Mutating a minibinder against chorismate mutase

The target, chorismate mutase: MTDILAPEDCTTMIEVRAGVDALDEQIVTLLGRRMRYMDAAARIKTTRGAVRDEARKAQVIDNAAAVAARVGVPPALVRALYEQLVEGSIAYEFDKFDAR

The starting minibinder, 82 residues long: GSSGSGSGEFDEEAEKEFLKLADEVIDRKKATPEEVEKAMKLADKAMDSAVAAAGDDDDDFVEDVVDQAVTDAIFVVILQYS

This is the structural model for those sequences.
């Protein structure tokens, strides 16, 4: 029953916060699904060295920054966020790989 | 339209539809609720089928599908309220 208003329709900070909280939940949910695929990657990879791929990391970050530019999100912000996401995911994948 | 039986094949059609839908939404800078739901379902199909189709040496392929789908889906979700 939570009504989420478009940004231009908000007239109170309560409405703004509700919109931001709703978006944050959806974003984190997608990140959680991404992490499930890190579990799959740890099962599929045959060597520990395959977990870290610097060229792949750069491609992921560059792609995210390019999409950010197209939708009007600062690319530098997205680069910083994806750096943490990708490095955290690599660390997580190492742990899952090692525990198998 | 789903297809495929018994072989764990990659769903190329789902990925192509997802990328087309995501690109249209991103270029337009707006997503309808129907488009968000469709994009999420197509992304799931592409990612699940990529994992199912992967052999021992297909990890680059799986990573490509997952990274593209999650990144584009995040932006499609963001555009839902724009």
């Amino acid at each position: 029953m939570t009504d989420i208003l478009a940004p231009e329709d908000c007239t109170t900070m309560i409405e703004v916060r509700a919109g931001v909280d709703a978006l944050d939940e959806q974003i984190v949910t997608l990140l959680g699904r991404r992490m499930r695929y890190m579990d799959a990657a740890a099962r599929i990879k045959t060597t520990r060295g395959a977990v870290r791929d610097e060229a792949r990391k750069a491609q992921v970050i560059d792609n995210a920054a390019a999409v950010a530019a197209r939708v009007g999100v600062p690319p530098a912000l997205v680069r910083a966020l994806y750096e943490q996401l990708v490095e955290g995911s690599i660390a997580y994948e190492f742990d899952k790989f090692d525990a198998r | 339209g789903s297809s495929g039986s018994g072989s764990g094949e990659f769903d190329e059609e789902a990925e192509k539809e997802f990328l087309k839908l995501a690109d249209e939404v991103i270029d337009r800078k707006k997503a309808t609720p129907e488009e968000v739901e469709k994009a999420m379902k197509l992304a799931d199909k592409a990612m699940d089928s990529a994992v199912a189709a992967a052999g021992d040496d297909d990890d680059d392929f799986v990573e490509d599908v997952v990274d593209q789908a999650v990144t584009d889906a995040i932006f499609v979700v963001i555009l839902q309220y724009s």

The site on the target is mostly helical. It includes nonpolar residues such as Ile27, Leu30, Val67 and Val71, the aromatic Tyr37 and Tyr82, and the positively charged Arg33, Arg34, Lys45, Arg56 and Arg70. Every structure and every verdict on binding here comes from computation, with nothing measured. Each round mutates the template, meaning the best binder design so far.

1. What happens with tyrosine in place of Val70 and valine in place of Phe75, both in binder helix 3? Neither old residue has assignable contacts, since the starting design cannot be placed reliably on the target. Predicted affinity is about the same, and the template stays. The variant cannot be placed either, so this says little about the two positions.

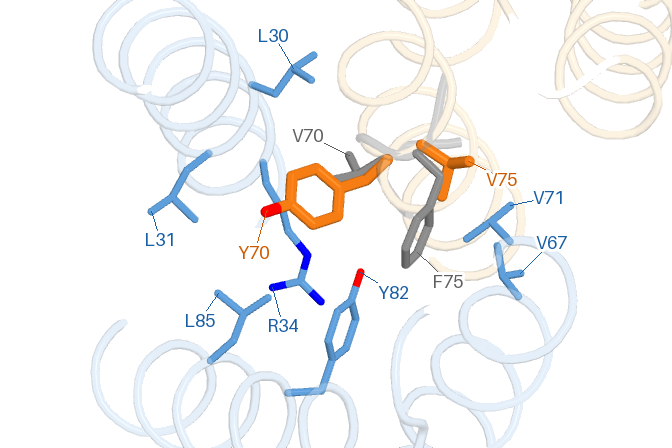
Tyrosine in place of Val70 and valine in place of Phe75, with old side chains gray, new ones orange, and target residues including Leu30, Arg34, Val67 and Val71 blue. Here and below, any dashes link polar atoms that lie close in one sampled model; some don't hold up in repeat predictions, and the text doesn't count them.

2. What does phenylalanine in place of Ile26 do in helix 1, where the isoleucine has no known partners? It is expected to help, and it joins the template. The binder now takes a definite position, with the ring against target Val67, Arg70 and Val71. A broad aromatic face probably covers this patch better than a smaller, branched side chain.

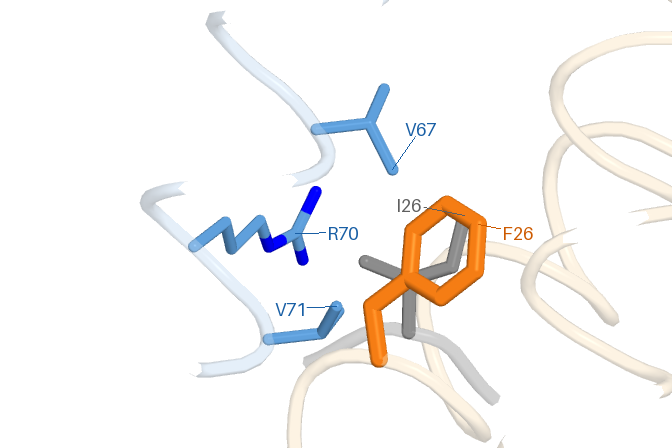
Phenylalanine in place of Ile26, with target Val67, Arg70 and Val71.

3. Binder Phe75 sits among target Val67, Ala68, Val71, Val73 and Val78. How does leucine in place of Phe75 fare? Predicted affinity is much lower, and the binder's position becomes uncertain. Leucine is also hydrophobic, but likely too small to fill the space the ring occupies.

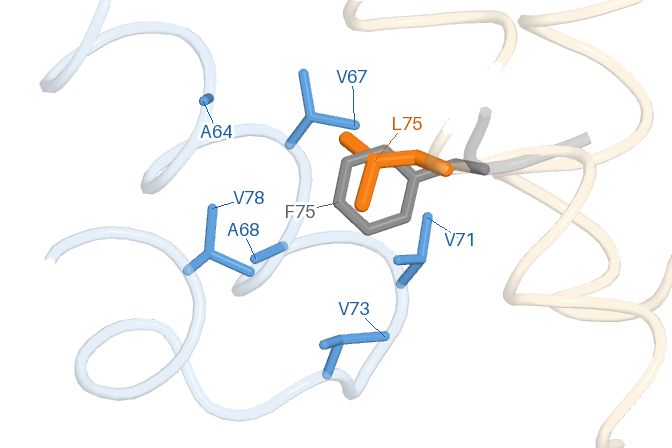
Leucine in place of Phe75, with target Ala64, Val67, Ala68, Val71, Val73 and Val78.

4. What follows from phenylalanine in place of Met47, a helix 2 residue resting on target Tyr37? The mutation is computed to be unfavorable, and no dependable complex emerges. Flexible methionine may fit against the tyrosine in a way a rigid ring cannot.

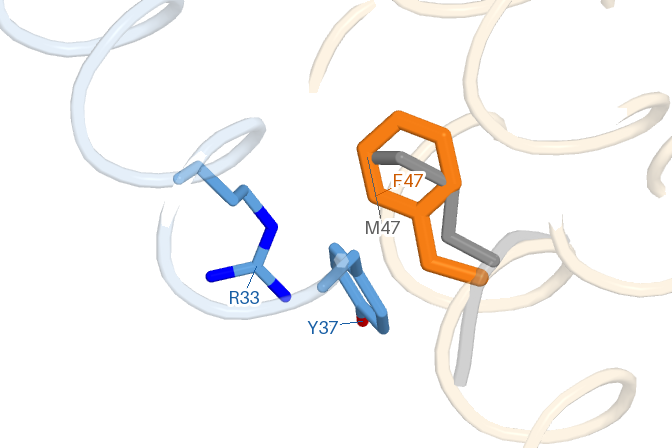
Phenylalanine in place of Met47, with target Arg33 and Tyr37.

5. Lys29, in a binder loop, touches target Val71, while binder Met47 meets target Tyr37. What about tyrosine in place of Lys29 with glutamate in place of Met47? The pair is expected to hurt, and the new contacts cannot be established. Either original contact could be disturbed, and this round cannot separate the effects.

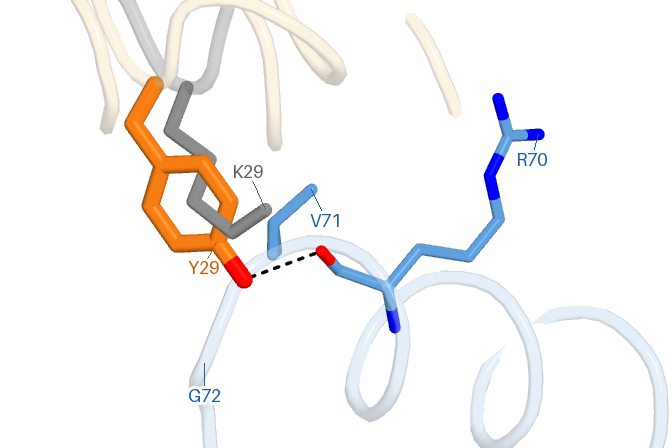
Tyrosine in place of Lys29, with target Arg70, Val71 and Gly72.

6. How does aspartate in place of Met47, on its own, suit the spot against target Tyr37? It is computed to be strongly unfavorable, leaving the binder without a clear placement. Together with the earlier variants, this suggests the position prefers a flexible, uncharged chain.

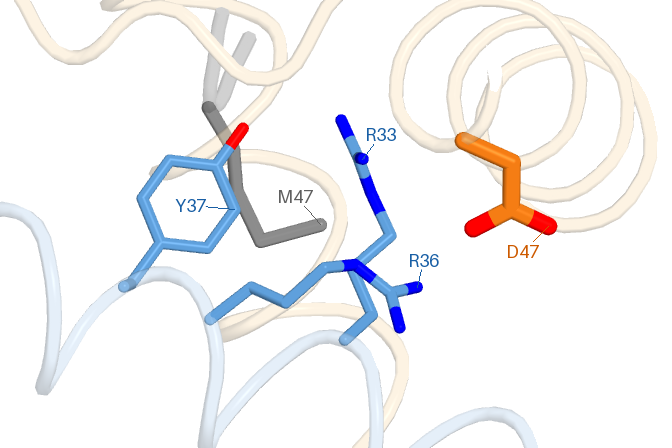
Aspartate in place of Met47, overlaid on the earlier design's pose, with target Arg33, Arg36 and Tyr37.

7. Binder Phe26 covers target Val67, Arg70 and Val71. What comes of asparagine in place of Phe26? Predicted affinity is lower, and the defined binding position is lost. A small polar amide is probably poor cover for the valines.

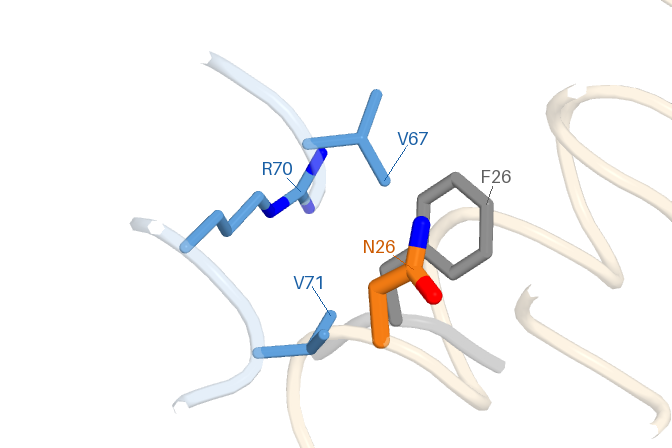
Asparagine in place of Phe26, with target Val67, Arg70 and Val71.

8. In binder helix 3, Glu63 makes a salt bridge with target Lys45 and a backbone hydrogen bond with target Arg56, and Val66 touches target Tyr37. What is the effect of glutamine in place of Glu63 with tryptophan in place of Val66? Together they are expected to hurt, and the modelled arrangement is unreliable. The lost charge, the added bulk or both could be responsible.

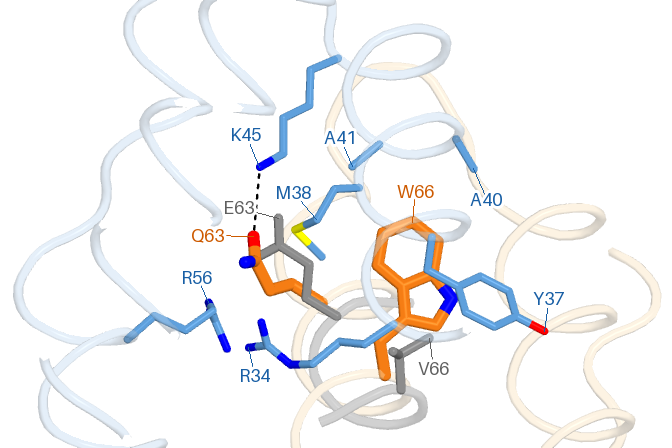
Glutamine in place of Glu63 and tryptophan in place of Val66, with target residues including Tyr37, Lys45 and Arg56.

9. Does valine in place of Ala73, which faces target Leu30 from helix 3, change anything? It is computed to be unfavorable, with no trustworthy contacts to inspect. There may be room here for little more than a methyl group, and valine also suits helices less well than alanine.

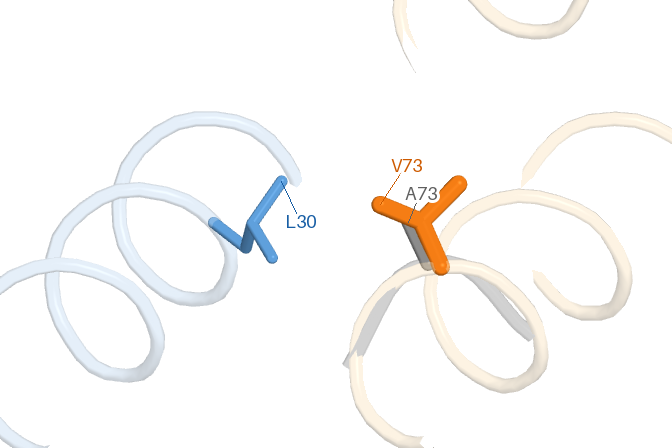
Valine in place of Ala73, with target Leu30.

10. What about glutamine in place of Phe26, the ring lying on target Val67, Arg70 and Val71? Predicted affinity is lower, and the binder's placement is again in doubt. Glutamine reaches farther than asparagine, so length alone seems no substitute for a broad nonpolar face.

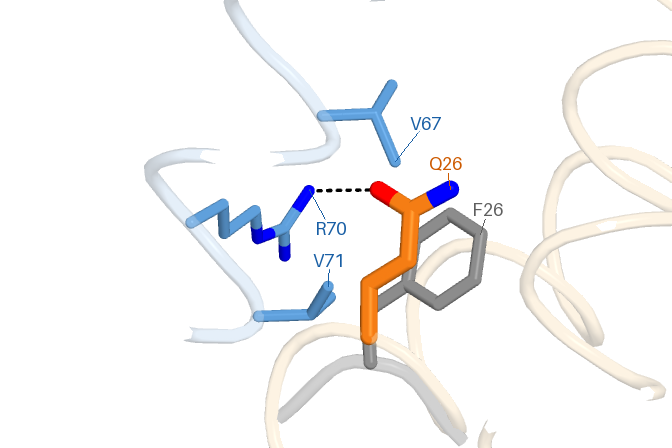
Glutamine in place of Phe26, with target Val67, Arg70 and Val71.

11. How does tryptophan in place of Phe75 suit the cluster of target Val67, Ala68, Val71, Val73 and Val78? It is expected to hurt badly, and no convincing complex forms in the model. Since leucine also fares much worse on this template, the pocket appears matched to phenylalanine's size and shape.

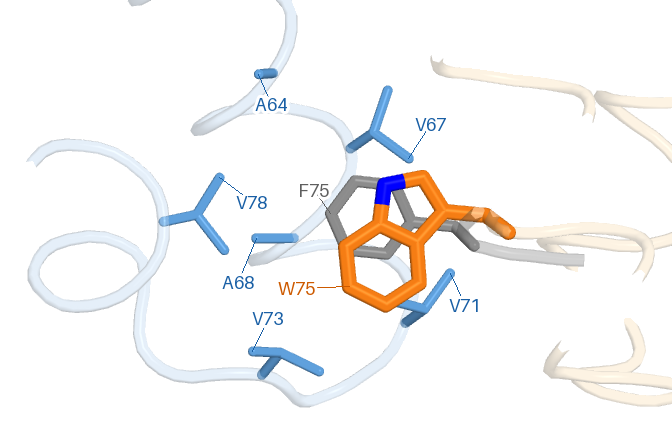
Tryptophan in place of Phe75, with target Ala64, Val67, Ala68, Val71, Val73 and Val78.

12. Asp27 in binder helix 1 forms a salt bridge with target Arg70, and binder Val70 leans on target Arg34. What results from glutamine in place of Asp27 and glutamine in place of Val70? The combination is computed to be unfavorable, and its geometry is unresolved. It removes both a negative charge and a compact nonpolar side chain, either of which might matter.

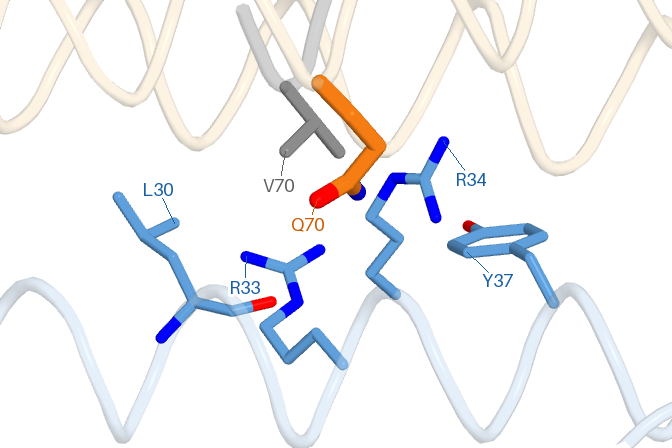
Glutamine in place of Val70, with target Leu30, Arg33, Arg34 and Tyr37.

13. What does methionine in place of Lys29 do where the binder loop meets target Val71? Predicted affinity is far lower, and the binder has no settled position. The old contact does not explain this, since methionine could also lie against a valine.

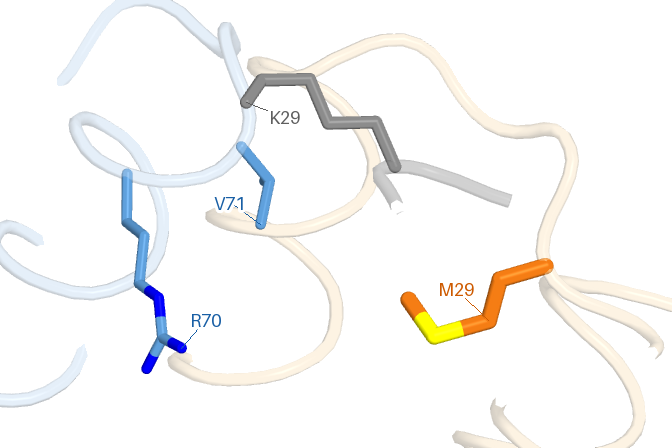
Methionine in place of Lys29, overlaid on the earlier design's pose, with target Arg70 and Val71.

14. Asp44 in binder helix 2 lies against target Arg33 and forms a salt bridge with it. What happens with arginine in place of Asp44? Predicted affinity is essentially unchanged, so the template keeps aspartate. The arginine still touches target Arg33, now bringing like charges together. That this is tolerated suggests the salt bridge contributes little.

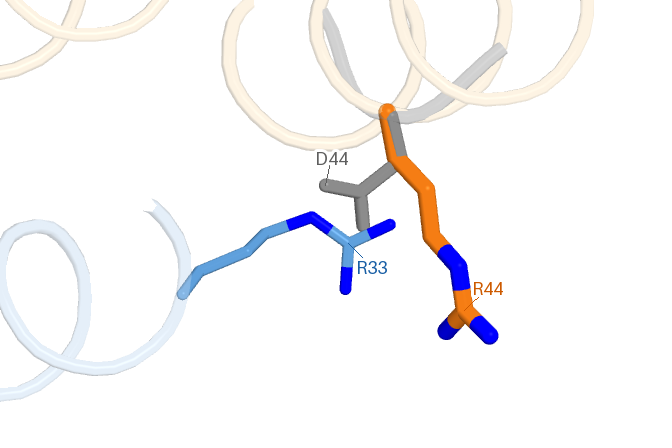
Arginine in place of Asp44, with target Arg33.

15. How does phenylalanine in place of Ile74 fare, where helix 3 contacts target Ile27 and Leu30? It is computed to be favorable and is carried forward. The ring keeps target Ile27 and trades Leu30 for Tyr82. Elsewhere, binder Phe75 gains target Ala64, and binder Gln80 gains target Leu23. The larger side chain may seat the whole helix more snugly.

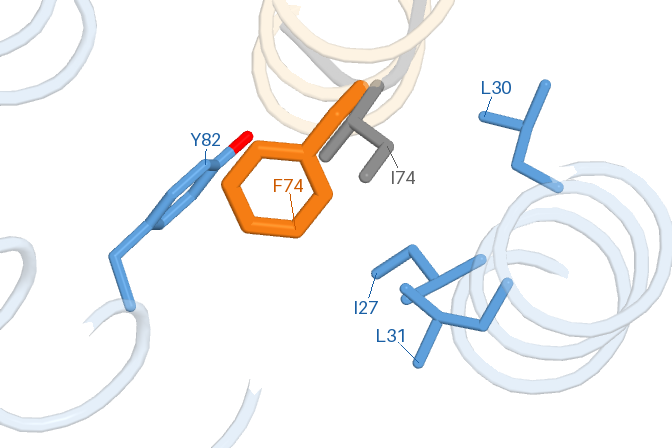
Phenylalanine in place of Ile74, with target Ile27, Leu30, Leu31 and Tyr82.

16. Asp48 in binder helix 2 only grazes target Tyr37. What comes of glutamate in place of Asp48? It is expected to help, and the template takes it up. Glutamate makes a backbone hydrogen bond with target Tyr37, although binder Phe74 loses touch with target Tyr82. The extra methylene plausibly supplies reach while preserving the charge.

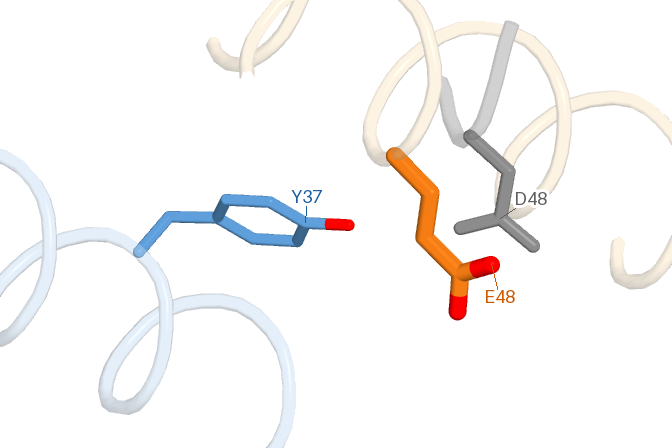
Glutamate in place of Asp48, with target Tyr37.

17. Binder Val51 in helix 2 touches target Tyr37, and binder Val77 in helix 3 touches target Gln26 and Leu30. What about leucine in place of Val51 with isoleucine in place of Val77? Predicted affinity is much higher, and both mutations are kept. The old contacts remain, while leucine adds target Ala40, isoleucine adds target Ile27, and binder Val70 gains target Leu30. Slightly larger nonpolar side chains probably fill gaps, though neither mutation can be credited alone.

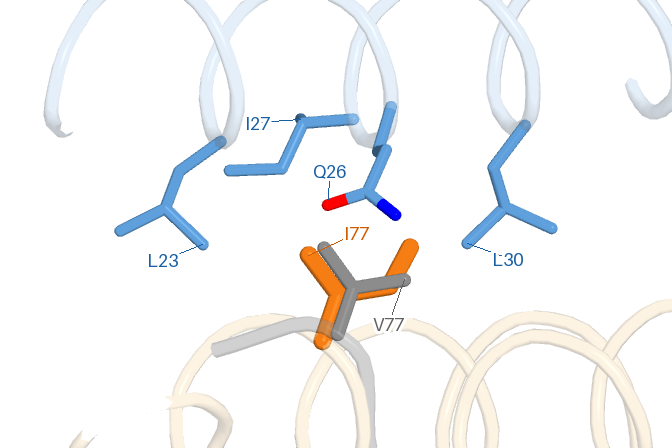
Isoleucine in place of Val77, with target Leu23, Gln26, Ile27 and Leu30.

The best design carries Phe26, Glu48, Leu51, Phe74 and Ile77. Its predicted affinity is far higher than the starting design's, and its interface is modelled with confidence, with binder Phe74 again touching target Tyr82.

Its sequence: GSSGSGSGEFDEEAEKEFLKLADEVFDRKKATPEEVEKAMKLADKAMESALAAAGDDDDDFVEDVVDQAVTDAFFVIILQYS

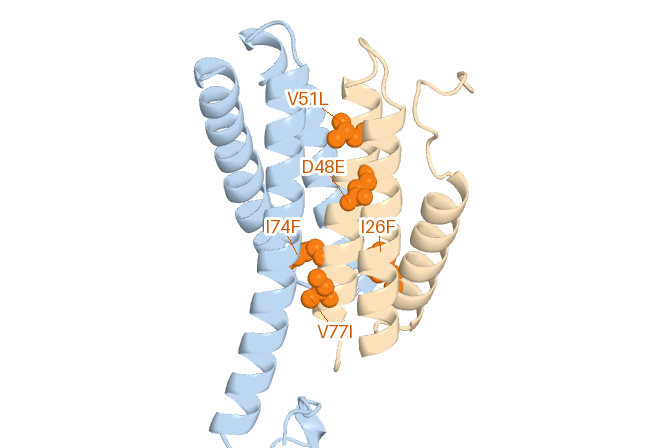
The final complex, with the target pale blue, the binder pale orange, and side chains that differ from the start as orange spheres.

The predictions favor a closely fitted hydrophobic interface built around binder helix 3. Phenylalanine is preferred at binder positions 26 and 75, both against the target's Val67 and Val71 patch, and at 74, against target Ile27 and Tyr82. Leucine at binder position 51 and isoleucine at 77 are favored as a pair. Target Tyr37 is best served by the binder's flexible Met47 and hydrogen-bonding Glu48, and target Leu30 by the binder's small Ala73.

Around this core, the model pairs acidic binder residues with basic target ones: Asp23 and Asp27 with target Arg70, and Glu63, Asp64 and Asp67 with the group of target Arg34, Lys45 and Arg56. Their individual worth is untested, and the charge at binder position 44 seems to matter little. On the binder, the predictions favor keeping Lys29 and avoiding polar amides at 26, an acid or a rigid ring at 47, branching at 73, and either a smaller or a larger hydrophobic side chain at 75.